The target is a bacterial cupin type-2 domain-containing protein, with this sequence: MNIFENLPHIEQNSEYFHTLFQKENIEIVKILSNDLQNGEWYNQSEDEWVVLLEGEAQLEFTESARELKKGDYLFIPAYTKHRVSRTSSNALWLAVHFKPSSG

Our starting binder is a nanobody: QVQLQESGGGLVQAGGSLRLSCAASGNLSSYRAAGWYRQAPGKERELVAGIIGGSSTDYADSVKGRFTISRDNAKNTVYLQMNSLKPEDTAVYYCAVSPFVSALYNGDNLYWGQGTQVTVSS

Here is the predicted structure of the unmutated complex.
Amino acid sequence: MNIFENLPHIEQNSEYFHTLFQKENIEIVKILSNDLQNGEWYNQSEDEWVVLLEGEAQLEFTESARELKKGDYLFIPAYTKHRVSRTSSNALWLAVHFKPSSG
Amino acid sequence: QVQLQESGGGLVQAGGSLRLSCAASGNLSSYRAAGWYRQAPGKERELVAGIIGGSSTDYADSVKGRFTISRDNAKNTVYLQMNSLKPEDTAVYYCAVSPFVSALYNGDNLYWGQGTQVTVSS
């Protein structure tokens, strides 16, 4: 399988999610975003490691923002309020979510 | 833990419409995935409609074009608009949420509501 293959056409200002792997407390998801504007705020209970594989994006935090280009990655700790405030038309992400094991 | 309460079920004639609501006690924005499931007597519970984030939706083939899922994080509510109802849509409908996208399809890591009965008469 190849992360860059079988990408659907999606509407402008929308996202598409596809789970690549899930076991126990770990989930790996590929995400396609098309000219997303003012994405939903998340304050999730899981840790997240995410990389932008294609395109450009802005991640917004409560008091800051970070611009991302192809190949940029970051770790977002649990309970860190964030959103994708905008993306290019071809943004492709790989995200790894880690749910607390004691839950 | 999040608590979910469904409402809007009832008895309706074939061809009619119902709108189900699922009120969450917590912050719905903590749950990337939300869905509506149904279970008819003697059948397994099945995913009817799922929504990931604000706009990424998926529907069972049997309801595509007739049902619409949506969510309003400001109101902590997930909705299912059911149009053109058929007797075979009769079931208990359950709302569920999860931080995991995969939960909609594998049934793991879901927080469930109590269910609401929908009965479609001919």

Every structure and outcome here is a computed prediction, and none is a measurement.

The first trial is R32W+I52M, in the binder's CDR1 and CDR2 loops, numbering straight along the chain. The starting nanobody has no reliable placement on the target, so we cannot say what R32 or I52 touches. The pair is predicted to diminish binding. The variant cannot be placed reliably either, leaving no contacts to explain the result, and the start remains our working design.

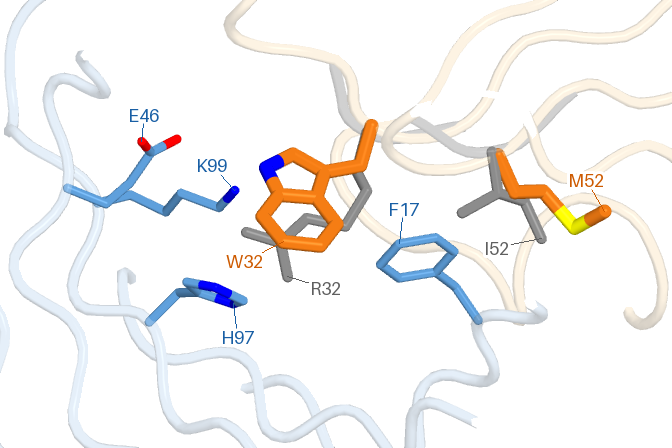
R32W+I52M near target F17, E46, H97 and K99, with the old binder laid onto the new pose, old side chains gray, new ones orange and target residues blue. Only one of the repeated predictions is pictured each time, with dashes for its possible hydrogen bonds; a bond that most other predictions lack is treated as absent in the text.

Trial two moves to CDR3 with P99L+N109Y, putting larger side chains at two positions whose partners are unknown. This too is predicted to diminish binding. With the pose still uncertain, we cannot tell which mutation matters, and we keep neither.

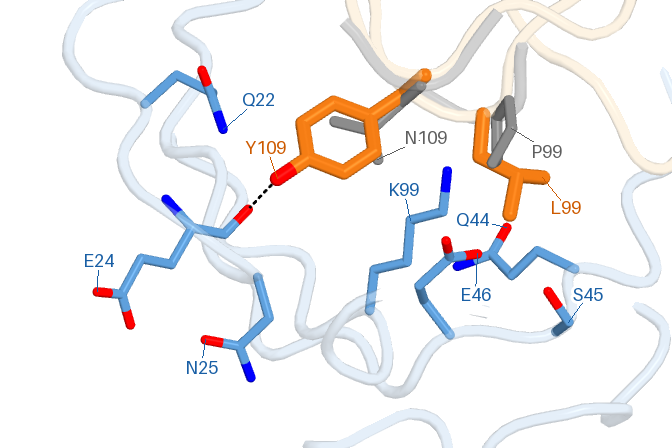
P99L+N109Y, with target Q22, N25, E46 and K99.

Trial three, P99R+F100I, adds a positive charge to CDR3 and removes an aromatic ring, again without known contacts to go on. Predicted binding diminishes. No dependable interface emerges to tell us why, so we stay with the start.

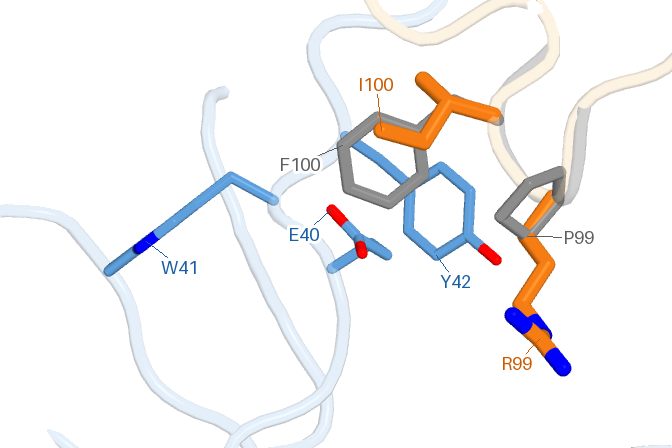
P99R+F100I near target E40, W41 and Y42, with the old binder laid onto the new pose.

In trial four, F100Y+V101K makes two hydrophobic binder residues more polar; we know neither one's partners yet. The change is predicted to diminish binding and is dropped. Where the new hydroxyl and charge would sit is unclear.

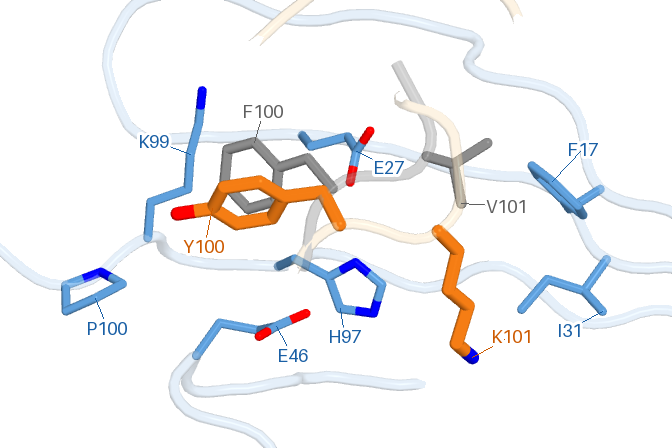
F100Y+V101K, with target F17, E27, H97 and K99.

Trial five is R32N+P99D, which removes a positive charge and adds a negative one at positions with no established contacts. Once more, binding is predicted to diminish. The placement is too uncertain to blame any particular charge interaction, and the working design stands.

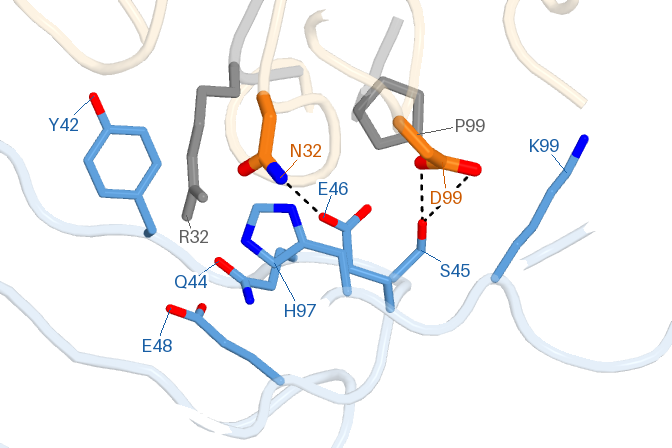
R32N+P99D, with target Y42, E46, E48 and H97.

Trial six, S29D+F100I, puts an acid in CDR1 and a branched aliphatic side chain in CDR3. The old residues' partners are again unknown. The mutations are predicted to diminish binding, with no trustworthy pose to suggest a reason, and both are set aside.

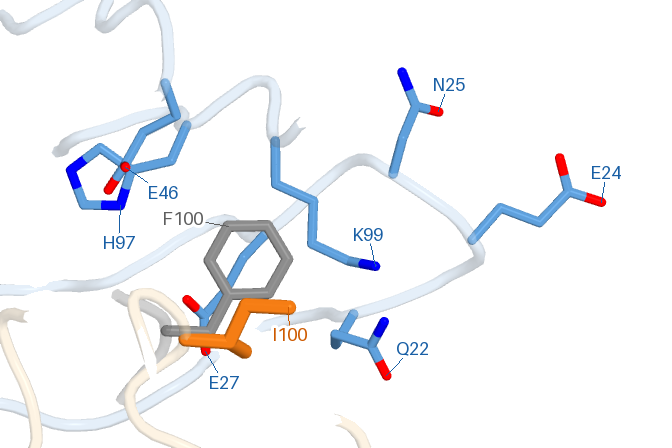
F100I, with target Q22, N25, E27 and H97.

Trial seven, P99A+F100Y, removes the proline ring and adds a hydroxyl to its neighbour, in a loop we have so far been unable to place. Binding is predicted to stay about the same. We do now see contacts: binder Y100 rests against target E27, E46 and K99, while binder A99 grazes target S45 and E46. They bring no clear advantage, so we keep the start.

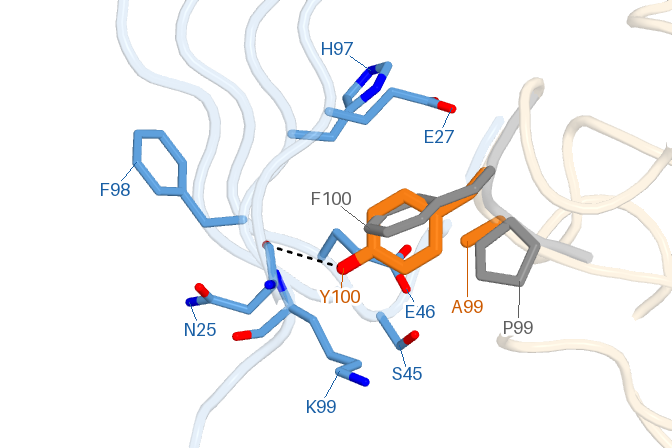
P99A+F100Y, with target E27, S45, E46 and K99.

Trial eight is I52V+S55R, shortening one CDR2 side chain and making another long and positive. Neither old residue has contacts we can trust. The pair is predicted to boost binding greatly, and this becomes the working design.

Binder V52 now lies against target F17. Binder R55 forms a salt bridge with target E40, hydrogen-bonds to the target backbone at N13, Q37 and N38 and to the N13 side chain, and leans on S14 and L36. Arginine's flat, charged tip can donate hydrogen bonds in several directions, so it plausibly anchors the loop here. The mutations arrive together, though, and we cannot divide the credit.

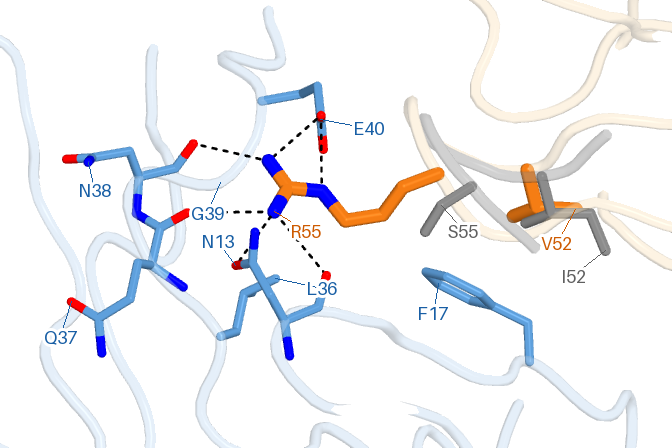
I52V+S55R, with target N13, F17, Q37, N38 and E40.

Trial nine is S29N+S30P, in CDR1. Both serines hydrogen-bond to the backbone of target N43, S29 through its own backbone. Replacing them is predicted to diminish binding. Binder N29 still touches target N43, but both hydrogen bonds are gone, and binder P30 only brushes target residues 43 to 46. Farther off, binder F100 loses contact with target Q22. Proline restricts backbone shape and may pull the loop out of alignment, although the asparagine could contribute. We keep the serines.

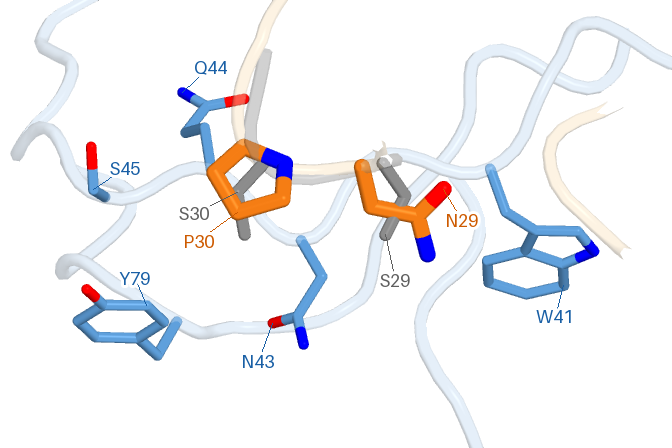
S29N+S30P, with target W41, N43, Q44 and S45.

Trial ten, S29T+S30R, replaces the same serines that hold target N43. This combination is predicted to boost binding, and we carry it forward. The hydrogen bonds survive, while binder T29 gains contact with target Y42 and binder R30 with target Y79. Threonine's extra methyl and arginine's long chain both offer surface to aromatic rings, so the likely benefit is added packing with the backbone pairing intact.

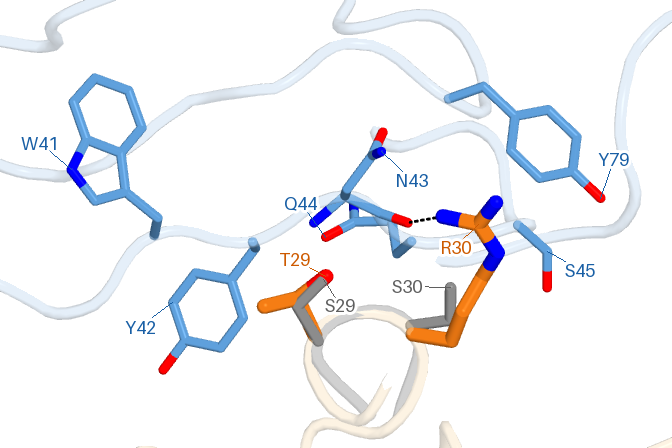
S29T+S30R, with target Y42, N43 and Y79.

Trial eleven is R55N+F100I. Binder R55 holds target E40 and the nearby backbone, and binder F100 sits against target Q22, N25 and E27. Predicted binding diminishes sharply, and the variant, which no longer has a reliable pose, is discarded. Asparagine lacks arginine's reach and charge, and isoleucine lacks phenylalanine's flat face; either loss could be responsible.

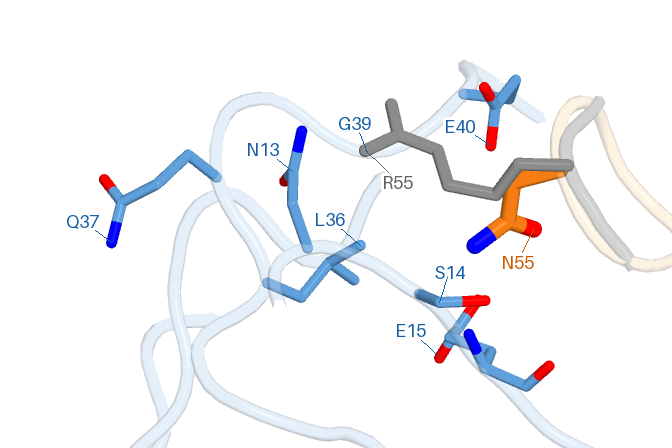
R55N laid onto the earlier design's pose, near target N13, L36, Q37 and E40.

Trial twelve is T29P+R55Y. Binder T29 touches target Y42 and pairs with the N43 backbone, while binder R55 has its network around target E40. The mutations are predicted to diminish binding greatly, and the placement becomes uncertain. Proline has no backbone NH to donate, and tyrosine cannot replace a salt bridge, so both attachments may suffer. The working design is unchanged.

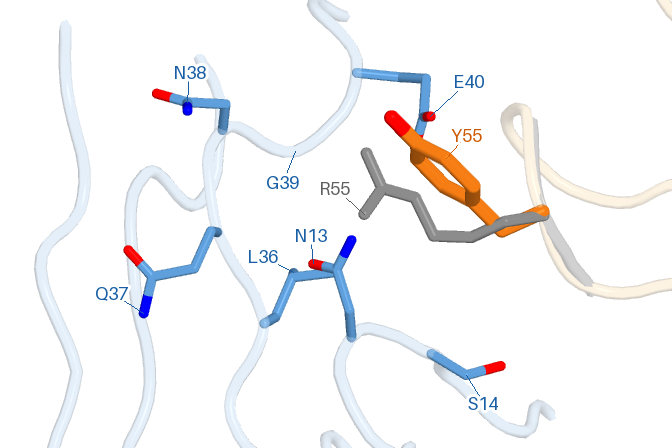
R55Y laid onto the earlier design's pose, near target N13, Q37, N38 and E40.

Trial thirteen is R32L+F100R. Binder R32 makes a salt bridge with target E48, hydrogen-bonds to Q44 and H97, and lies against Y42 and H97. Binder F100 contacts target Q22, N25 and E27. Here binding is predicted to diminish steeply, with no dependable new contacts to inspect. Leucine cannot supply arginine's polar interactions, and a positive charge near target E27 evidently does not rescue the pair. Neither mutation is kept.

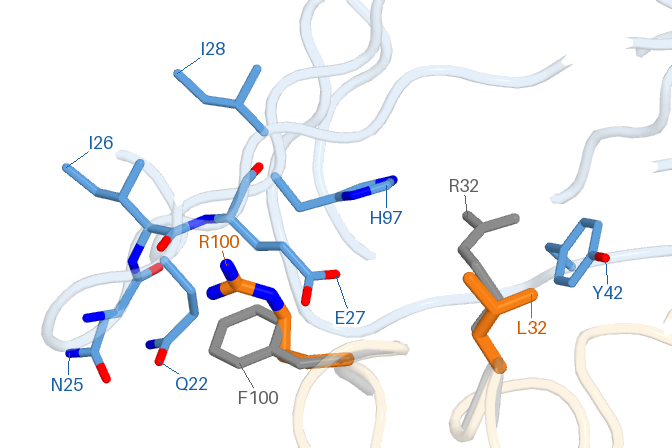
R32L+F100R laid onto the earlier design's pose, near target Q22, E27, Y42 and H97.

Trial fourteen, R55S+F100H, restores the original serine in place of the arginine at target E40, and changes the ring beside target Q22, N25 and E27. It is predicted to diminish binding by a wide margin, and we drop it. The pose is uncertain even though binder V52 remains. That fits an anchoring role for R55, but the smaller, more polar histidine may also cost something.

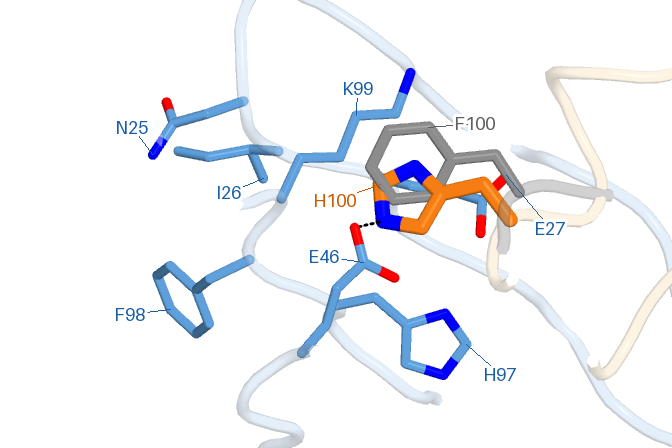
F100H, with target N25, I26, E27 and H97.

Trial fifteen, R30G+P99G, removes two side chains. Binder R30 touches target Y79 and hydrogen-bonds to the N43 backbone; binder P99 rests on target E46. The pair is predicted to boost binding and joins the working design.

The glycines themselves hardly meet the target: G30 skims target N43, Q44 and E46, and G99 skims target E27, E46 and K99. Their neighbours gain, however. Binder T29 now reaches target W41, and binder F100 adds target I26 and H97. Glycine takes little room and permits unusual backbone angles, which may let the loops settle more closely. We cannot tell whether both glycines are needed.

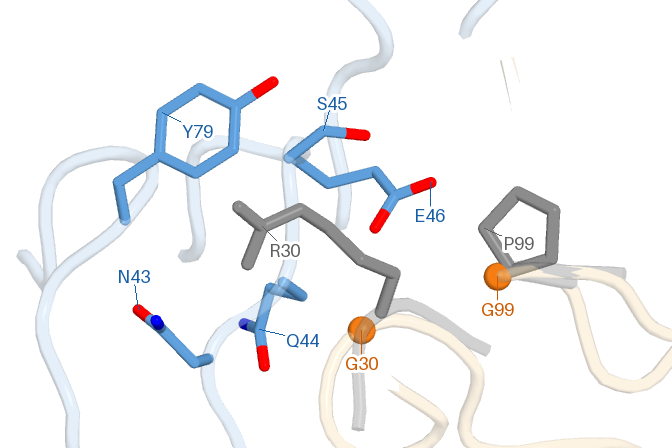
R30G+P99G, with target N43, Q44, E46 and Y79.

Trial sixteen is V52L+R55D, changing the valine on target F17 and the arginine paired with target E40. Binding is predicted to diminish greatly, and the nanobody can no longer be placed with confidence. Aspartate would probably be repelled by E40 and cannot donate arginine's hydrogen bonds; the larger leucine might also crowd F17. We retain V52 and R55.

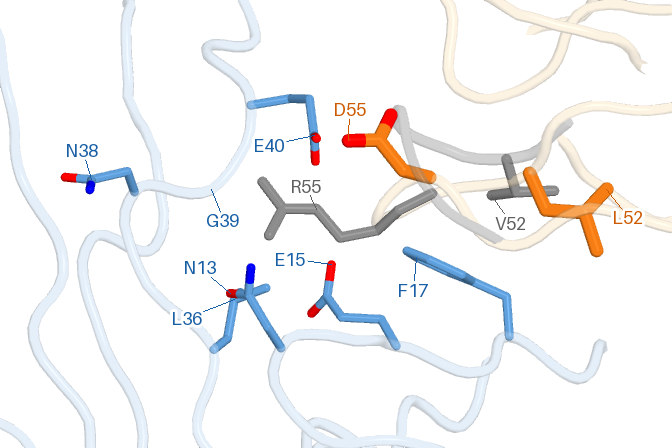
V52L+R55D laid onto the earlier design's pose, near target N13, F17, N38 and E40.

Trial seventeen, V101W+N109W, puts two tryptophans in CDR3. Binder V101 touches target F17 and uses its backbone to hydrogen-bond with E27, while binder N109 lies against target K99. The change is predicted to diminish binding severely and is not kept.

Binder W101 preserves the valine's interactions and adds packing against target E27, V29, I31 and H97. But binder W109 finds no lasting partner, binder F100 loses target H97, and binder S102 loses its backbone hydrogen bond to target T19. The added bulk may displace the loop, so that one residue touches more while the loop as a whole fits less well.

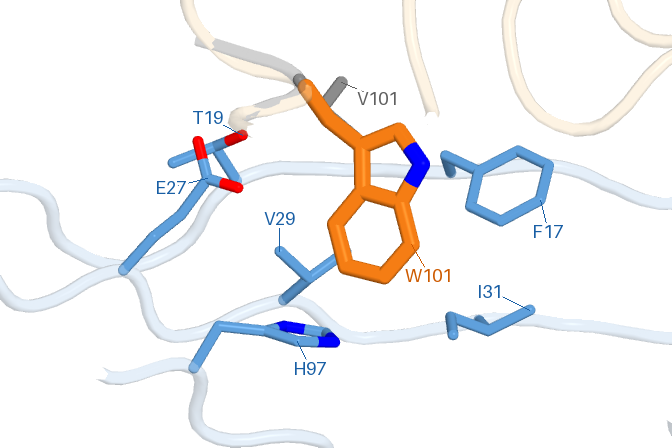
V101W, with target F17, T19, E27, V29, I31 and H97.

Trial eighteen is T29S+A33G, removing a methyl group at each position. Binder T29 contacts target W41 and Y42 and pairs with the N43 backbone; binder A33 has no consistent target contact. This is predicted to diminish binding, so the working design stays.

Binder S29 keeps the backbone bond but loses the aromatic contacts. Binder R32 also slips off target Y42, and binder N106 loses its hydrogen bond to target Q22. Binder R55 trades its bond to the target N13 backbone for packing on that residue. The missing threonine methyl is a plausible cause, though glycine at 33 could also loosen the binder itself.

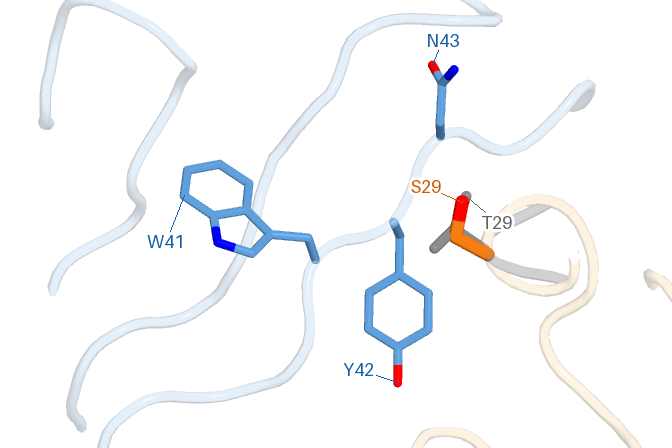
T29S, with target W41, Y42 and N43.

The best design overall is therefore the one from trial fifteen, S29T+S30G+I52V+S55R+P99G relative to the start. Together these mutations are predicted to boost binding greatly, and the interface is modelled with confidence.

Here is its sequence: QVQLQESGGGLVQAGGSLRLSCAASGNLTGYRAAGWYRQAPGKERELVAGIVGGRSTDYADSVKGRFTISRDNAKNTVYLQMNSLKPEDTAVYYCAVSGFVSALYNGDNLYWGQGTQVTVSS

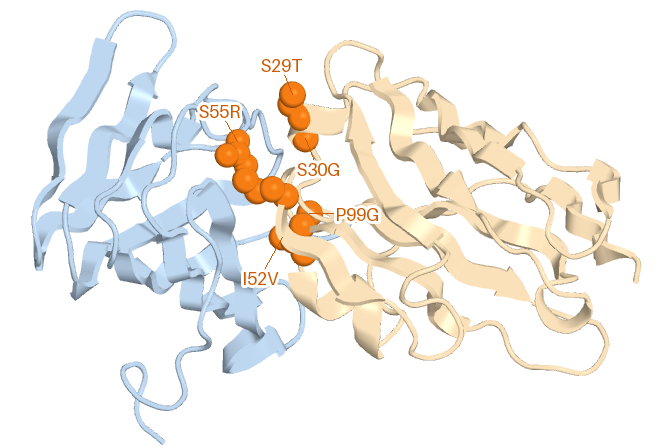
The whole final complex, with the target pale blue, the binder pale orange and side chains that differ from the start as orange spheres.

So what does this target want from a binder? The predictions favor long, positive hydrogen-bond donors at two sites: binder R55 at target E40 and the surrounding backbone, and binder R32 at target E48, Q44 and H97. They favor compact hydrophobic side chains, binder V52 and V101, against target F17, and a phenylalanine at binder position 100 among target Q22, N25, I26, E27, H97 and K99. Threonine suits binder position 29, where it combines backbone pairing to target N43 with packing on W41 and Y42. Glycines at binder positions 30 and 99 seem to help their neighbours fit.

Small polar residues complete the modelled interface. Binder S56 bonds to the target E15 backbone, binder S102 to target T19 and E27, and binder N106 to target Q22, while binder N109 rests on target K99.

The predictions argue against replacing either arginine, putting proline at binder position 29 or 30, exchanging F100 for isoleucine, arginine or histidine, and placing tryptophans at both 101 and 109. Since every trial changes two residues, each single-position preference is an inference. Taken together, the predictions favor keeping the charged anchors and backbone hydrogen bonds, and adding packing only where it leaves them in place.